User: How can a binder grip a helical surface where oily side chains lie among charges of both signs? My target is a DUF86 domain-containing protein from a Calditrichota bacterium, and the binder is an 87-residue minibinder.

Target: MMRPLNDRHRIEMMLEMIQQIESYAYYGYFQDFSIDKTMVLAMLKRLEIIGEAAHWLSPELKSAHTQIDWENIAGLRHSLVDEYHEINAKTIWREMTRNMPSLKTKLEKILSELPDEPSGTSTEV

Starting binder: SSSSSSSSSSSSSSSSSRRRRRRRLEPLLAANFAVLRTIDDLVEELIDAGDDDEKRAKKDQISKLLKIADIFTDLAYDLDDEDDDDV

Here is the predicted structure of the unmutated complex.
Amino acid sequence: MMRPLNDRHRIEMMLEMIQQIESYAYYGYFQDFSIDKTMVLAMLKRLEIIGEAAHWLSPELKSAHTQIDWENIAGLRHSLVDEYHEINAKTIWREMTRNMPSLKTKLEKILSELPDEPSGTSTEV
Amino acid sequence: SSSSSSSSSSSSSSSSSRRRRRRRLEPLLAANFAVLRTIDDLVEELIDAGDDDEKRAKKDQISKLLKIADIFTDLAYDLDDEDDDDV
Repeated sequence: MMRPLNDRHRIEMMLEMIQQIESYAYYGYFQDFSIDKTMVLAMLKRLEIIGEAAHWLSPELKSAHTQIDWENIAGLRHSLVDEYHEINAKTIWREMTRNMPSLKTKLEKILSELPDEPSGTSTEV
Repeated sequence: SSSSSSSSSSSSSSSSSRRRRRRRLEPLLAANFAVLRTIDDLVEELIDAGDDDEKRAKKDQISKLLKIADIFTDLAYDLDDEDDDDV
């Protein structure tokens, strides 16, 4: 039996990672975030992995959902770190608090529009 | 780049290559996801920590895990470069 990582699973991974970002942002403040370098790096890494998951989504799914700027999401790593490898906590915070909630809503809509397990694909934990 | 674009029609070879790269990608994404879950657990323990020495130890563990995630991300990025080959 072959189980390649499919678009549904990757979107579910992205949603889980966004949910963790929202948990940090909801209970935190930028001032506390900006001085906690460990948390800034943790959130940056999460955003980078969200971008890598989006990059590997199928071309068919991406072309069907142009309301999402897939190239912008896939390029988050480059937009969040300048050419001197300096990390901009303010830019990361804006991604976390503004763009990720909007992306979450759009990804949830995509999941609701995907065919319900047409091949008997059960999501096993 | 003359006539290079005409060779892009070898779809059966291309399909096989994408499948091999996809198989190499799956473990890297899974590893990074597992690292992030471990970091999330450590953050919960950090919040519950009662003294500053324990808090510093948890932050050190998180920092080391972030370096490991960078390795997996860099490897996945190398696969991405293969897809971006325009030459």

Expert: It has to cover nonpolar surface without burying unpaired charges. Every structure here is computed, and every verdict on binding is a prediction from a modeled interface, not a measurement. The start has no reliable pose on the target. Each design is compared with the incumbent, the best binder so far.

User: What does D70Q do in the binder's helix 2?

Expert: Predicted binding is reduced. The swap replaces a negative charge with a neutral amide, but neither version docks convincingly, so contacts cannot explain the loss.

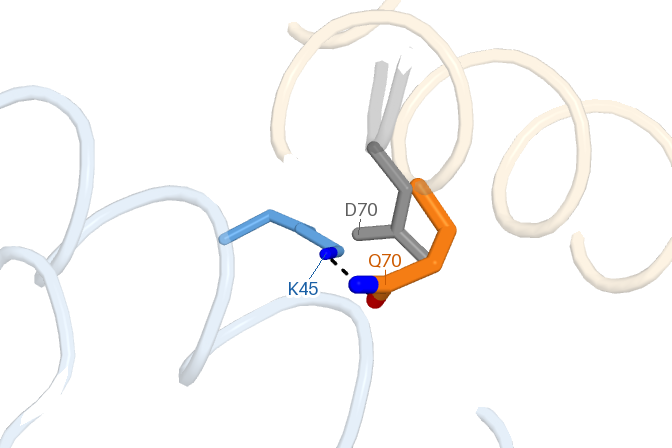
D70Q near target Lys45, with the old side chain gray, the new one orange and target residues blue. Each close-up shows one of several predicted models, with close polar atoms joined by dashes; the text follows the consensus of the predictions, so the two can differ.

User: And L25Y, in helix 1?

Expert: Predicted binding is essentially unchanged. The binder now has a pose, with its Tyr25 ring against target Trp56, but this brings no clear advantage, and Leu25 stays.

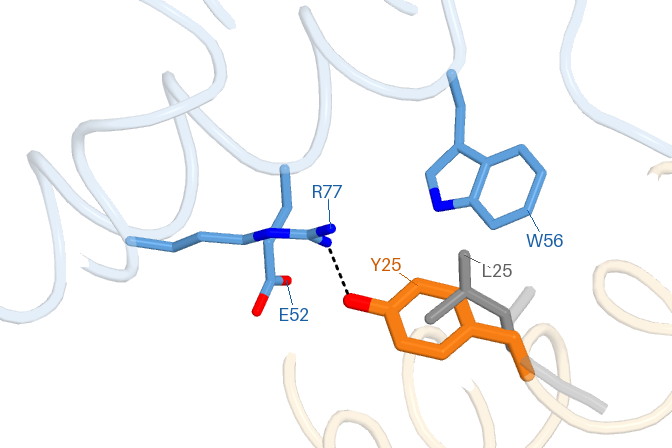
L25Y with target Glu52, Trp56 and Arg77, the old binder laid onto the new pose.

User: What about D74S in helix 2?

Expert: Computed binding goes down. A small hydroxyl group replaces a carboxylate, and with both poses uncertain, the cause is unclear.

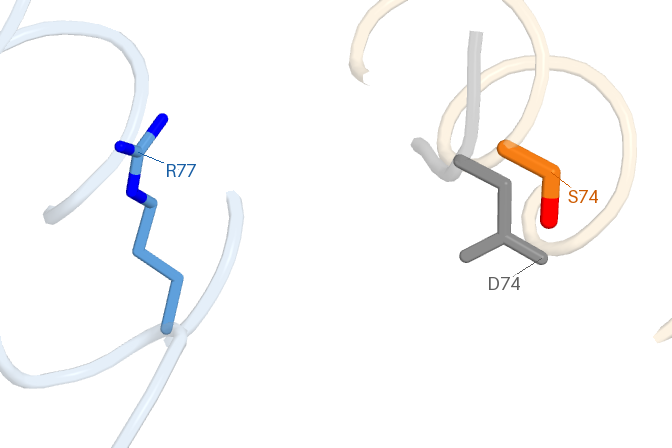
D74S near target Arg77.

User: How does D40Y fare in helix 1?

Expert: It is predicted to impair binding. Trading an acid for a bulky ring leaves the binder still without a trustworthy placement.

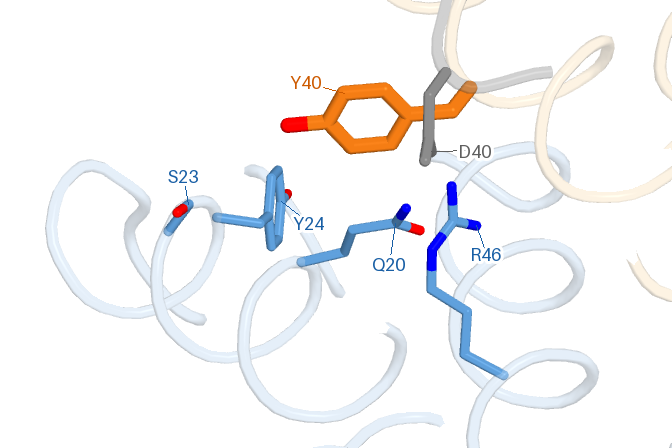
D40Y with target Gln20, Ser23, Tyr24 and Arg46.

User: And L36I, a turn away?

Expert: Predicted binding is reduced. Isoleucine moves leucine's branch closer to the backbone, but there is no settled interface to interpret.

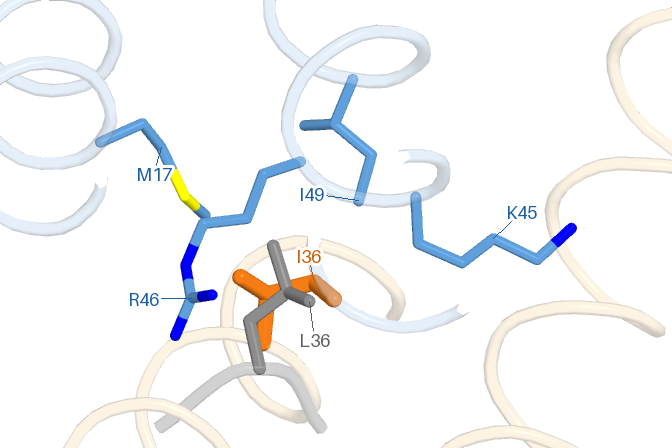
L36I with target Met17, Lys45, Arg46 and Ile49.

User: What does V43A do on that helix?

Expert: Computed binding falls, so the start remains the incumbent. Alanine offers less nonpolar surface, though without a dependable pose that explanation is a guess.

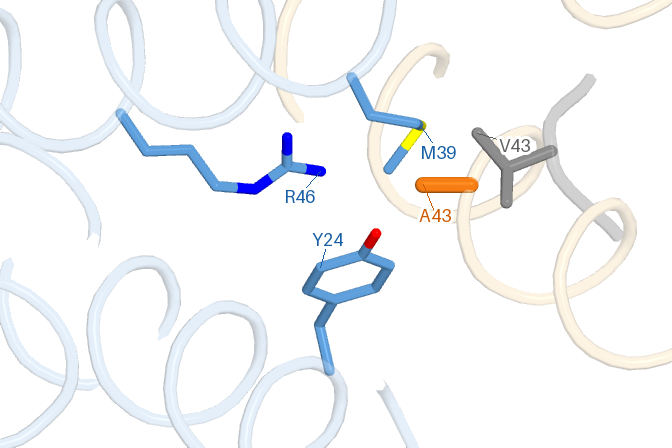
V43A with target Tyr24, Met39 and Arg46.

User: What about L36M?

Expert: Predicted binding is improved, and this design becomes the incumbent. The previously unplaced binder now docks with Met36 against target Met17, Lys45, Arg46 and Ile49. Lysine and arginine have hydrocarbon stems, so this patch is oilier than its charges suggest. Flexible, unbranched methionine probably fits among them more easily than leucine or isoleucine.

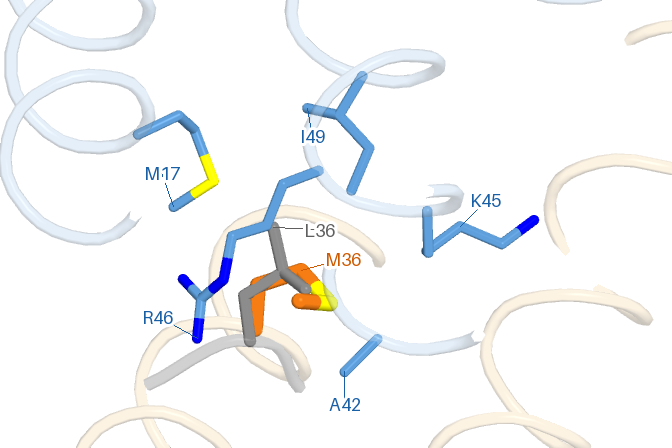
L36M with target Met17, Ala42, Lys45, Arg46 and Ile49.

User: How does Y77D fare in helix 2?

Expert: Computed binding holds about level. Binder Tyr77 rests against target Arg77 and His78, whereas aspartate forms a salt bridge with that arginine. The charge pair seems to offset the lost packing, and the tyrosine stays.

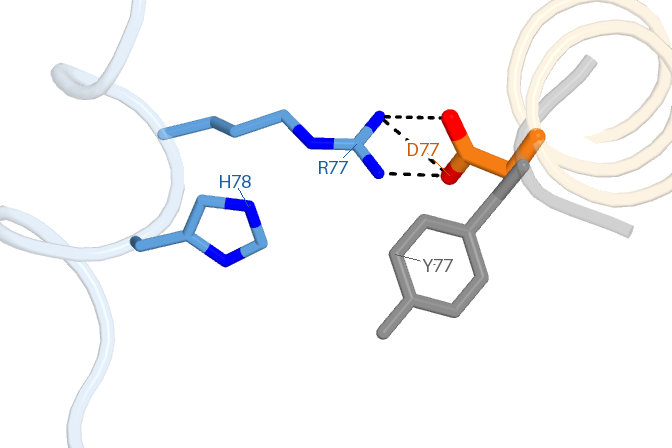
Y77D with target Arg77 and His78.

User: And L66K, also in helix 2?

Expert: Predicted binding is sharply reduced. Binder Leu66 nestles against target Leu41, Ala42 and Lys45, and with lysine the reliable pose disappears. Burying a positive charge in that patch, beside another lysine, is probably costly.

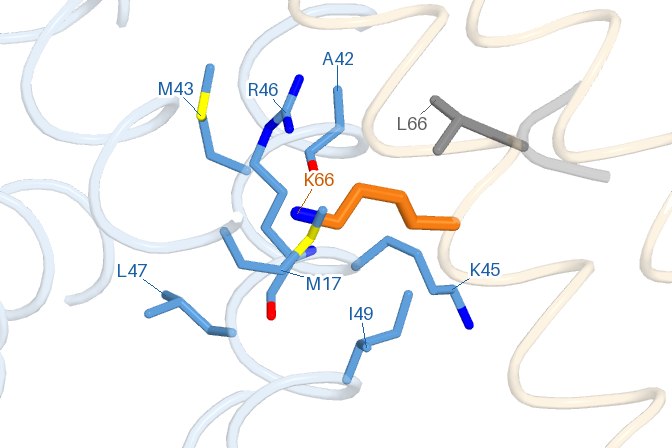
L66K laid onto the earlier design's pose, with target residues including Ala42, Lys45 and Arg46.

User: What happens with L29I+A69P, one swap in each helix?

Expert: Computed binding drops steeply. In the incumbent, Leu29 meets target Met13, Glu52 and Ala53, while binder Ala69 meets target Lys45. The variant has no credible pose. Proline may disrupt helix 2, but its effect cannot be separated from isoleucine's.

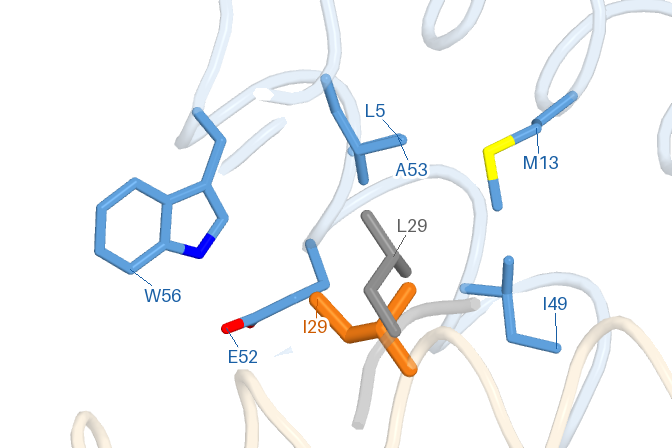
L29I with target residues including Met13, Glu52 and Ala53.

User: And A69V alone?

Expert: It is predicted to impair binding. Valine keeps the contact with target Lys45 and adds target Ile49, but that lysine loses its packing with binder Met36 and its hydrogen bond with binder Thr73. The extra bulk seems to disturb its neighbors.

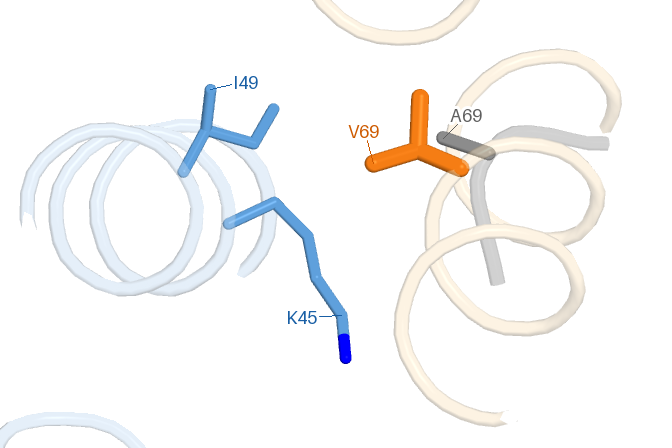
A69V with target Lys45 and Ile49.

User: What does D70R do?

Expert: Predicted binding is reduced. Binder Asp70 forms a salt bridge with target Lys45, despite lying near the target's negative Glu48. Arginine only grazes those residues and target Val81. Although binder Glu26 gains a hydrogen bond to the backbone of target Leu5, losing the bridge probably matters more. A need for the acid would also fit D70Q.

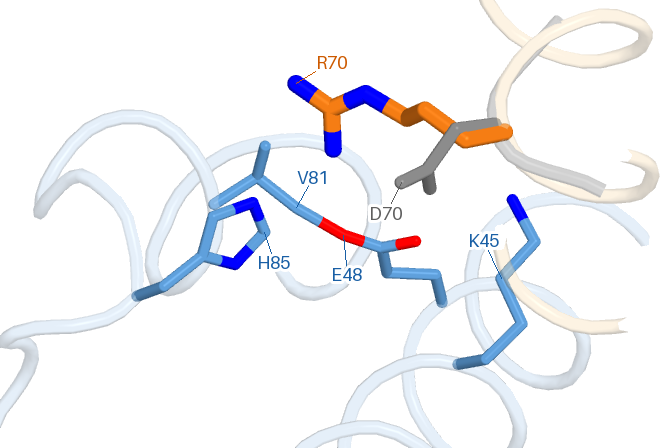
D70R with target Lys45, Glu48, Val81 and His85.

User: How about E26D+D80E, in helices 1 and 2 respectively?

Expert: Computed binding goes up, and both swaps join the incumbent. Binder Asp26 keeps glutamate's packing with target Leu5 and salt bridge with target Arg10, and adds a hydrogen bond to that leucine's backbone. Where binder Asp80 only brushes target His55, the longer Glu80 lies against target Trp56 and hydrogen-bonds to it, though it also nears the like charge of target Glu52. Either swap, or both, could account for the gain.

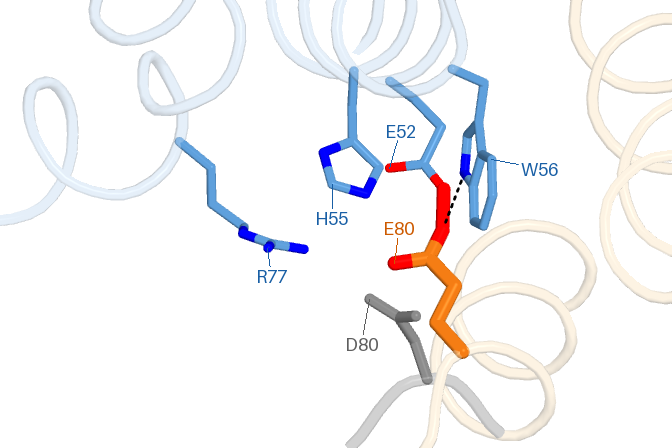
D80E with target Glu52, His55, Trp56 and Arg77.

User: What about I62L in helix 2?

Expert: Computed binding goes down. Binder Ile62 sits against target Thr38, whereas leucine finds no lasting contact and the pose shifts. The two are isomers, so shape is the likely cause.

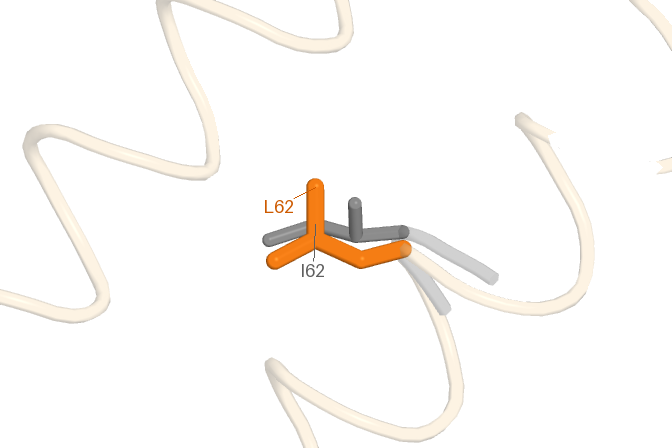
I62L, the old binder laid onto the new pose, with no target residue close enough to draw.

User: And F33V in helix 1?

Expert: It is predicted to improve binding and is carried forward. Binder Phe33 touches target Met13, Glu16 and Met17. Valine keeps only the first of these, while binder Leu29 gains packing against target Glu52. Perhaps the smaller side chain lets the helix settle better.

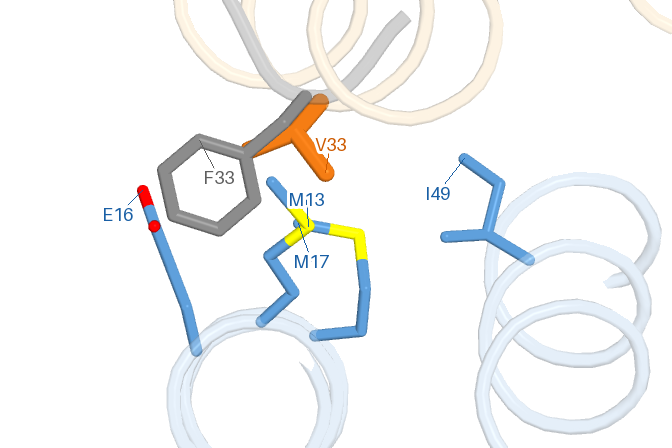
F33V with target Met13, Glu16, Met17 and Ile49.

User: What does A30I+V43F do on the same helix?

Expert: Predicted binding is improved, making this the incumbent. Binder Ala30 hardly reaches target Met13, while isoleucine leans on target Met2 and Leu5. Binder Val43 contacts target Met39, and phenylalanine extends that coverage to target Thr38 and Ala42. A salt bridge between binder Lys59 and target Asp36 is lost. Broader nonpolar contact plausibly outweighs it, though neither swap can be credited alone.

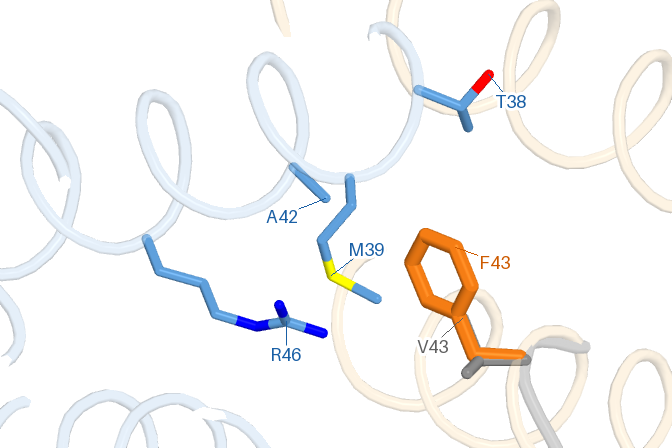
V43F with target Thr38, Met39, Ala42 and Arg46.

User: And R18Q in helix 1?

Expert: Predicted binding barely moves, so Arg18 stays. This arginine lies against target Trp56 and hydrogen-bonds to the backbone of target Leu57, but sits near the target's positive Lys62. Glutamine merely skims the tryptophan. Lost contacts and relieved repulsion may cancel.

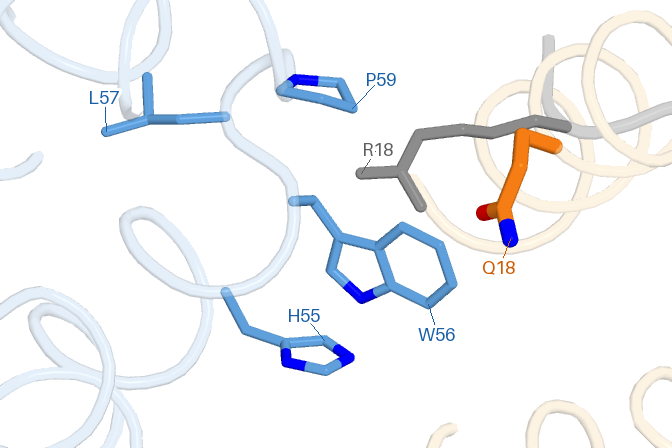
R18Q with target His55, Trp56, Leu57 and Pro59.

User: Which design is best overall?

Expert: The one carrying E26D+A30I+F33V+L36M+V43F+D80E. Its predicted binding is greatly improved over the start, and its interface is modeled with confidence.

Final binder: SSSSSSSSSSSSSSSSSRRRRRRRLDPLLIANVAVMRTIDDLFEELIDAGDDDEKRAKKDQISKLLKIADIFTDLAYDLEDEDDDDV

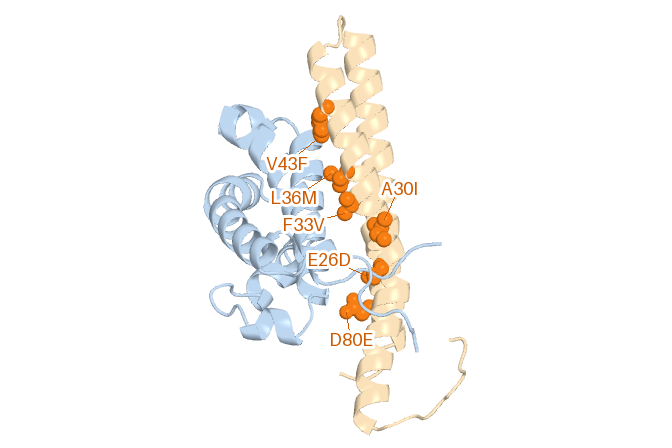
The final complex, with the target pale blue, the binder pale orange and side chains that differ from the start as orange spheres.

User: What does this target want from a binder?

Expert: The predictions favor a nonpolar strip with carefully matched shapes. On binder helix 1, that means flexible Met36 against target Met17 and the stems of Lys45 and Arg46, with the binder's Leu29 and compact Val33 over target Met13. Binder Ile30 and Phe43, favored as a pair, extend the strip. Helix 2 adds Ile62, Leu66 and a small Ala69.

Around the strip, the favored design pairs acids with the target's bases: binder Asp26, Asp40 and Asp70 meet target Arg10, Arg46 and Lys45, respectively. Binder Glu80 rests on target Trp56 and, in the final model, hydrogen-bonds to target His55. Binder positions 18, 25 and 77 each tolerate the one alternative tried.

The predictions argue against lysine at binder position 66, valine at 69, leucine at 62, branched side chains at 36 and removing the acid at 70. Replacing the binder's Asp40 or Asp74, or shrinking position 43, also looks unfavorable, though those poses are uncertain. Proline within helix 2 is suspect, but appears only alongside another swap.